Client: The target is a uroporphyrinogen decarboxylase (URO-D) domain-containing protein from Planctomycetia, possibly just one domain of it: MTATVDGGTSRNWLATKRLMLTEPDTWHELMGRLARTISRYLLAQFDAGADAVQVFDSWVGCLGPEHYREFVLPHSRAVLEAVADRGPVIHFAAGNPTLLPLAAEAGGTVMGIDWRIDLDDAWQRVGEDRAVQGNLDPAVLHTTPEVVRQRTLDVLARAGGRPGHIMNLGHGILPQTPVENVLELIATVKAAG

The starting minibinder has 63 residues: MTLDELARKLARETGGRPFVFPMPYGNEDWRMVHVLEMGPEDVIVYRVYVDEDDNVLSYARIL

This is the structural model for those sequences.
């Protein structure tokens, strides 16, 4: 019998939440084994010479803080602790800024910030002694070079010249993103800097 | 084939217990899910794109 998390048209992830809430032992078993698999993968990346690794939790935004703490945080912590002494780790818990303090509690040398919160507010929530990465809205890269330049400068202004900010082109670039807009982002960051 | 058929196929191939996780990517025409195959010690993860009727458009193992 296949245990299925609802991937249909619902954005509330009902089947995922039903598994978590009605079969918590199965959930923790699945998440525990997944955490061990991810940890081995990340350690192998460091063994192969990676300078840093990223833990990206793209689905957790559907959870409120209480459910994140109970059902996700222990497993994210296990992964982040397993690799913490090997090198920098970027921890990205996408989609719900109310989770930022909890994601920071789980670990990560650098906290990835998506576009749903202003960068300075996010930085305060994760702890200003922690590095942050982000947070240009990727949709901006599908506009014009002038808009790209201006919106990049807006993010840099929010960072305030504080050390520990990484303006990153990484996750969020789509195959159809115009190369000239990516180049404009790079040029803008270099000129400001 | 459908997402359910793919999950069963992958379960047969891996000997695992399948779980399907929605991912926050997509629009009215397509969405991404992860199919997890839980084995005795670890989990195999597949990235799967489906259309609005859950027909598989493409998939690949990512872990």
């Amino acid at each position: 019998m296949t245990a299925t998390v609802d991937g249909g048209t619902s954005r509330n992830w009902l089947a995922t939440k039903r598994l978590m809430l009605t079969e918590p032992d199965t959930w923790h078993e699945l998440m525990g084994r997944l955490a061990r698999t991810i940890s081995r993968y990340l350690l192998a990346q460091f063994d192969a010479g990676a300078d840093a690794v990223q833990v990206f939790d793209s689905w957790v935004g559907c959870l409120g803080p209480e459910h994140y703490r109970e059902f996700v945080l222990p497993h994210s912590r296990a992964v982040l602790e397993a690799v913490a002494d090997r090198g920098p780790v970027i921890h990205f818990a996408a989609g719900n800024p109310t989770l930022l303090p909890l994601a920071a509690e789980a670990g990560g040398t650098v906290m990835g910030i998506d576009w749903r919160i202003d960068l300075d507010d996010a930085w305060q929530r994760v702890g200003e002694d922690r590095a942050v990465q982000g947070n240009l809205d990727p949709a901006v890269l599908h506009t014009t070079p002038e808009v790209v330049r201006q919106r990049t400068l807006d993010v840099l202004a929010r960072a305030g010249g504080r050390p520990g900010h990484i303006m990153n082109l990484g996750h969020g670039i789509l195959p159809q993103t115009p190369v000239e807009n990516v180049l404009e982002l790079i040029a803008t960051v270099k000129a400001a800097g | 084939m459908t997402l359910d058929e793919l999950a069963r196929k992958l379960a047969r191939e891996t000997g695992g217990r399948p779980f399907v996780f929605p991912m926050p990517y997509g629009n009215e025409d397509w969405r991404m899910v992860h199919v997890l195959e839980m084995g005795p010690e670890d989990v195999i993860v597949y990235r799967v794109y489906v259309d609005e009727d859950d027909n598989v458009l493409s998939y690949a193992r990512i872990l």

Where does it sit?

Consultant: Against a helical surface where the target's hydrophobic L19, L30 and L34 lie alongside R33, T37 and Y41. It also reaches target W13 and the loop bearing S58 and W59. All structures and binding changes here are computed from predicted interfaces, not measured.

Client: Is the P24T, Y25F variant an upgrade or a downgrade?

Consultant: A large predicted downgrade. Both binder loop residues originally rest against target S58, and the variant has no reliable placement. Losing proline's rigidity or tyrosine's hydroxyl could be responsible. The start remains the parent sequence.

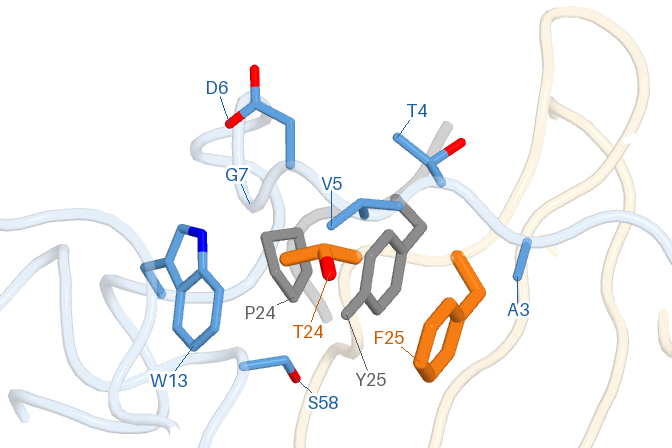
P24T and Y25F, with old side chains gray, new ones orange, and target residues, including W13 and S58, blue. Throughout, dashed lines are the polar contacts of just the one model drawn; the description keeps to bonds found in a majority of the models.

Client: Would the binder bind better or worse after P18L, P24Y, R31Y and L63M?

Consultant: Much worse, by prediction. Binder P24 meets target S58 and binder L63 meets target Y41, while the other two lack stable contacts. No convincing arrangement emerges afterward, perhaps because replacing two prolines loosens the backbone.

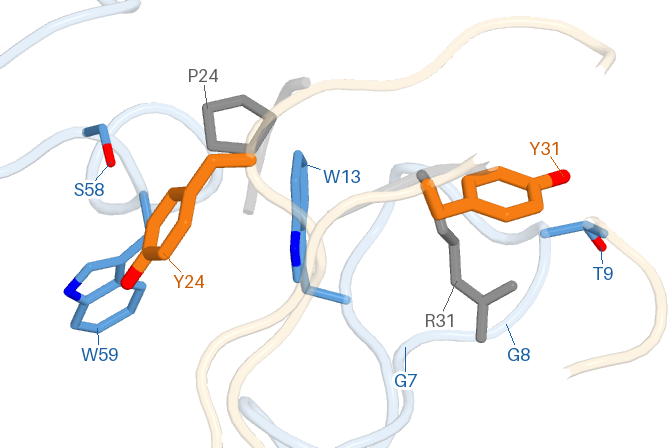
P24Y and R31Y overlaid on the parent's pose, near target W13, S58 and W59.

Client: Do P18V, F19Y, P22L and D42A strengthen or weaken the complex?

Consultant: They weaken it sharply in the model, leaving its geometry uncertain. In the parent, binder F19 lies against target L19, T26 and L30, and binder P22 against target W13. A hydroxyl may be unwelcome among those leucines, though no mutation is isolated.

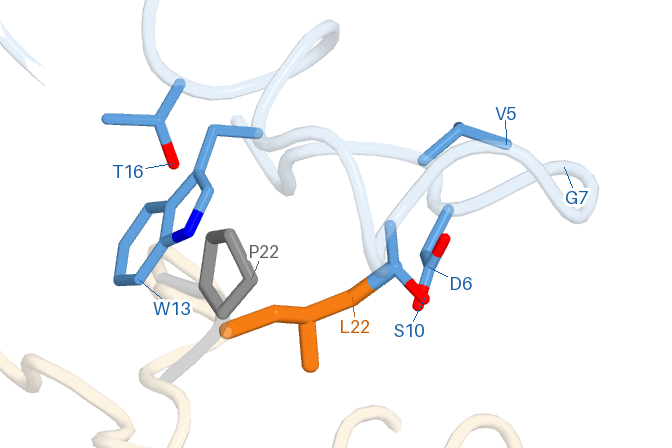
P22L near target W13 and T16.

Client: Does the P24I, E41Y variant bind more tightly or more loosely than the parent sequence?

Consultant: Far more loosely, the prediction says, with no dependable binding mode. Isoleucine keeps position 24 hydrophobic but lacks the ring that may shape the loop beside target S58. Binder E41 only grazes target R33, R36 and R40, yet its negative charge could suit those arginines.

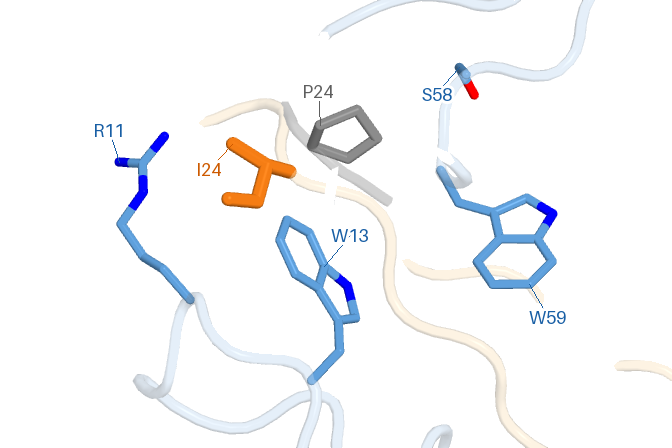
P24I overlaid on the parent's pose, near target W13, S58 and W59.

Client: If we swap in F21I and D53N, does the binder hold on any differently?

Consultant: Yes, it is predicted to hold better. Binder F21, on the first strand, contacts target T16, W27, L30 and M31, whereas I21 meets target W59. The smaller, branched side chain may let the strand settle more comfortably. Position 53 has no lasting contact either way, but its contribution can't be separated. Both mutations enter the parent sequence.

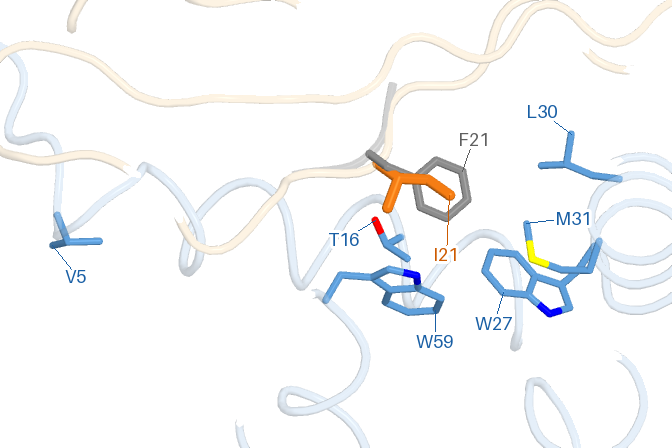
F21I among target T16, W27, L30, M31 and W59.

Client: Is binding lost with R12K, E37L, D42E and R47E?

Consultant: No, a gain is predicted. Binder position 42 skims target T37 and R40 before and after, and the other three make no steady contact. Elsewhere, binder E41 gains a backbone hydrogen bond to target R40, and binder L63 gains contact with target T37, suggesting an indirect adjustment. All four join the parent sequence.

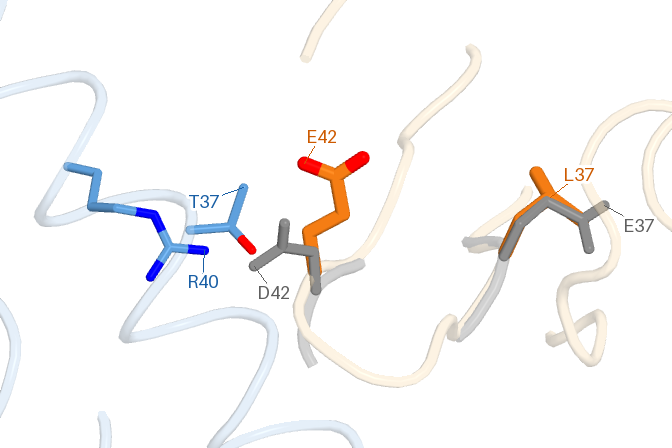
D42E and E37L with target T37 and R40.

Client: Is the F19I, P22I, E42Q, L63M variant an upgrade or a downgrade?

Consultant: A steep computed downgrade, without a trustworthy placement. It alters three packing points together: binder F19 at the target's leucines, P22 at target W13, and L63 at target T37 and Y41. The replacements there stay hydrophobic, so shape may matter.

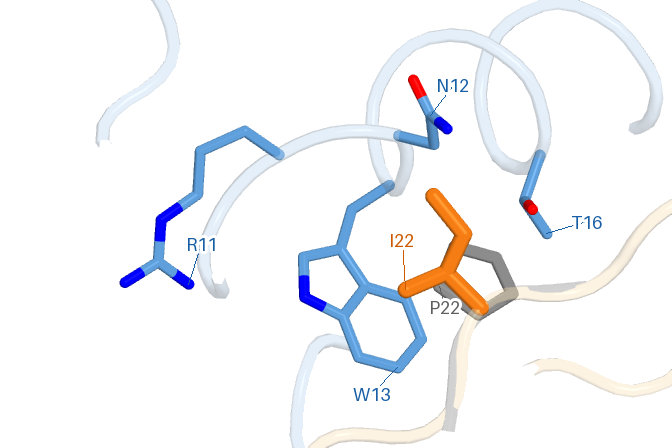
P22I overlaid on the parent's pose, near target N12, W13 and T16.

Client: Would binding be better or worse after P24T, Y25S, E42D and V43F?

Consultant: Far worse, as modelled, with no clear docking position. In this parent, binder P24 touches target W13, S58 and W59, and binder Y25 hydrogen-bonds to S58, which serine may be too short to reach. Binder V43 fits against target L30, R33 and L34, where phenylalanine could be too bulky.

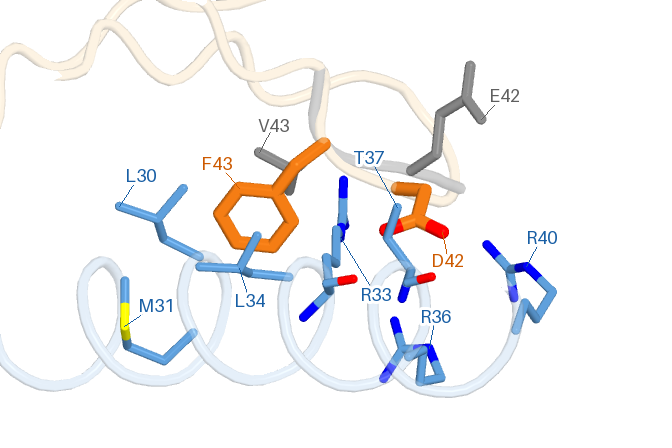
V43F and E42D overlaid on the parent's pose, near target L30, R33, L34, T37 and R40.

Client: Do Y25M, N27R, E41L and E42P strengthen or weaken the complex?

Consultant: They are expected to weaken it greatly, and the new contacts are unresolved. Methionine lacks the ring and hydroxyl of binder Y25, the partner of target S58. Proline at 42 might also distort the loop where binder E41 makes its backbone hydrogen bond to target R40.

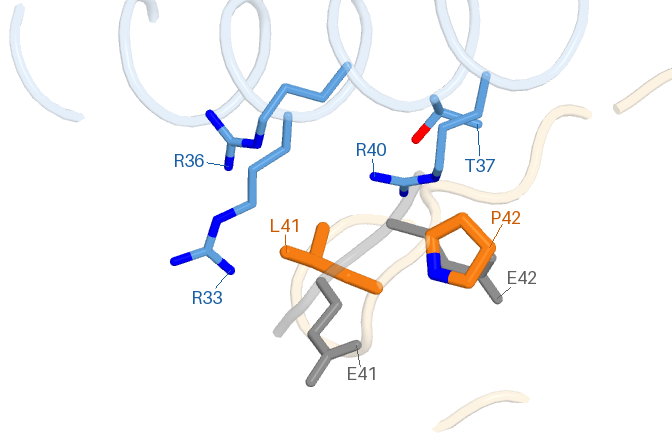
E41L and E42P overlaid on the parent's pose, near target R33, R36, T37 and R40.

Client: Does the R8K, A60S variant bind more tightly or more loosely?

Consultant: Neither; predicted binding is about the same. Binder position 8, in the helix, and 60, on the fourth strand, make no stable target contact before or after, which fits a neutral result. Neither mutation is kept.

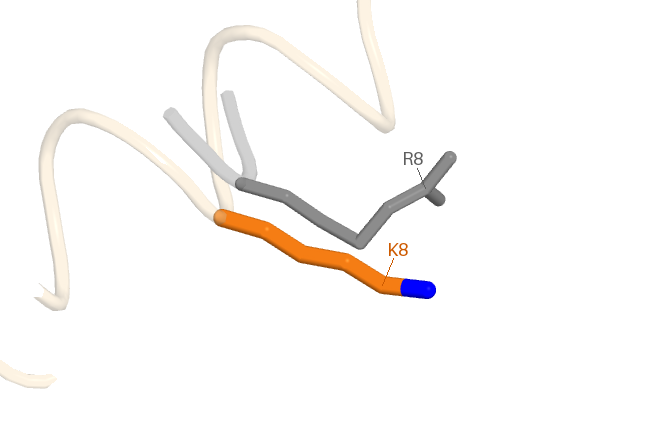
R8K, with no target residue close enough to draw.

Client: If we swap in G39Y and V45L, does the hold change?

Consultant: Yes, the modelled hold weakens. Binder position 39 keeps its backbone hydrogen bond to target R33, and 45 still just brushes target L34, but binder V43 loses contact with target L30. Either larger side chain might nudge the third strand out of place.

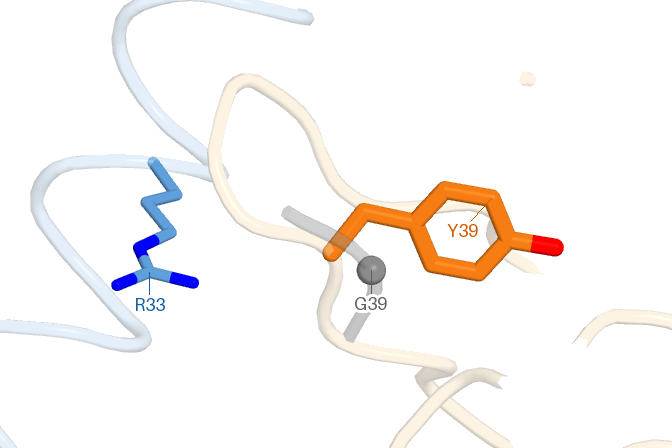
G39Y beside target R33.

Client: Is binding lost with I21V, P24N, M38I and E41A?

Consultant: Yes, predicted binding falls steeply, and placement becomes uncertain. Binder I21 and P24 both meet target W59 in the parent, so a shorter valine and a polar asparagine may cover that ring poorly. Binder M38 spans target E29, L30 and R33, a reach isoleucine may lack.

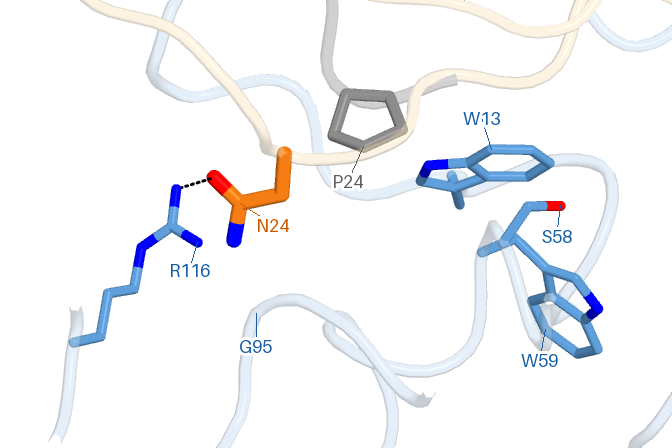
P24N near target W13, S58 and W59.

Client: Is the R17F, P22N, R31Y, E41Q variant an upgrade or a downgrade?

Consultant: A major predicted downgrade, with no well-defined complex. Binder R17 forms a salt bridge with target E23, which phenylalanine cannot make. P22N also replaces the nonpolar ring facing target W13 with an amide. Either loss could contribute.

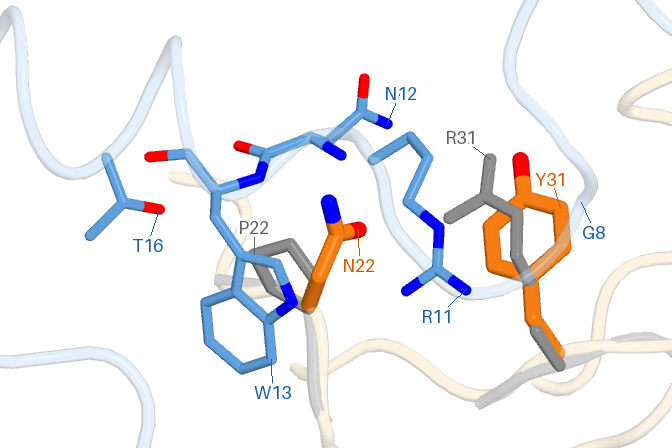
P22N and R31Y overlaid on the parent's pose, near target N12, W13 and T16.

Client: Would the binder do better or worse after F19L and P22R?

Consultant: Much worse in the prediction, which finds no secure fit. Leucine offers less surface than phenylalanine to target L19, T26 and L30, while arginine puts a long, charged chain where compact proline meets target W13. Their effects can't be told apart.

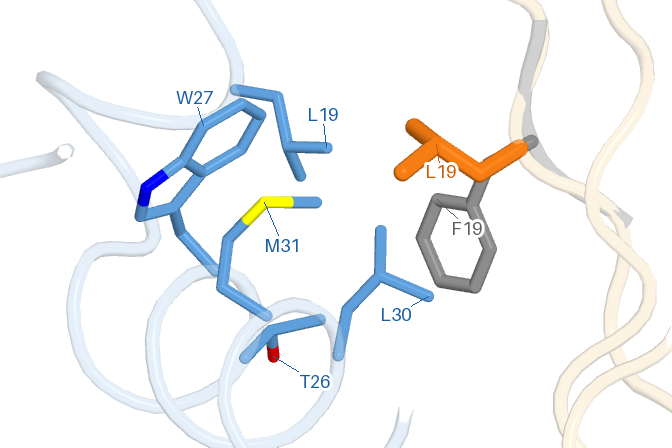
F19L overlaid on the parent's pose, near target L19, T26 and L30.

Client: Do R17K, F19V, L36I and E41R strengthen or weaken the complex?

Consultant: They weaken the computed complex severely, leaving no reliable contacts to inspect. Binder F19 and L36 share target L30, and both change shape. Lysine may reach target E23 less well than arginine, and E41R brings positive charge toward target R40.

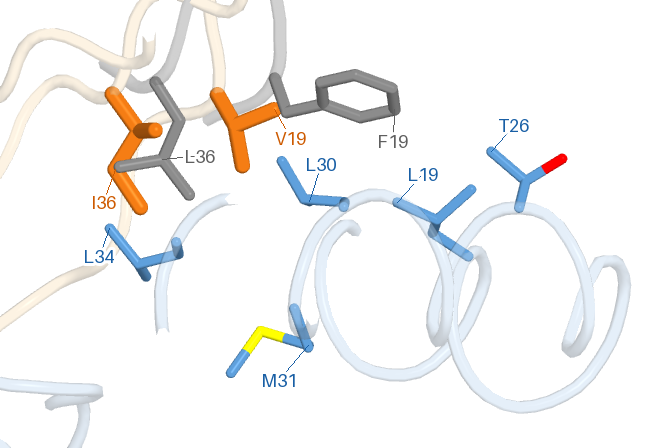
F19V and L36I near target L19, T26, L30 and L34.

Client: Which design is best overall?

Consultant: The one carrying R12K, F21I, E37L, D42E, R47E and D53N, with a confidently modelled interface and far better predicted binding than the start: MTLDELARKLAKETGGRPFVIPMPYGNEDWRMVHVLLMGPEEVIVYEVYVDENDNVLSYARIL

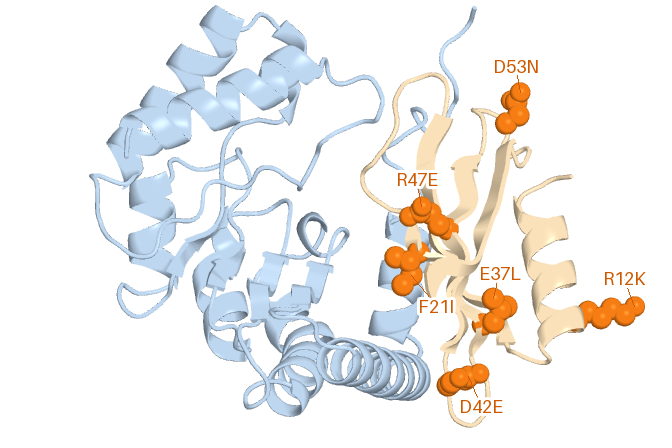
The whole final complex, target pale blue and binder pale orange, with side chains that differ from the start as orange spheres.

Client: What does this target want from a binder?

Consultant: The predictions favor closely fitted hydrophobic side chains. The binder's aromatic F19 and aliphatic L36, M38 and V43 surround target L30, while binder L63 meets target T37 and Y41. Binder I21, P22, M23 and P24 cover target W13 and W59, with isoleucine apparently preferable to phenylalanine at 21.

They also favor polar links: positive binder R17 to target E23, binder Y25 to target S58, and backbone hydrogen bonds from binder G39, P40, E41 and V43 to the target helix bearing R33, T37 and R40.

They disfavor replacing binder F19, P22, P24, Y25 or acidic E41, and adding bulk around 39, 43 and 45. Since every variant combines mutations, these preferences are inferences rather than isolated effects.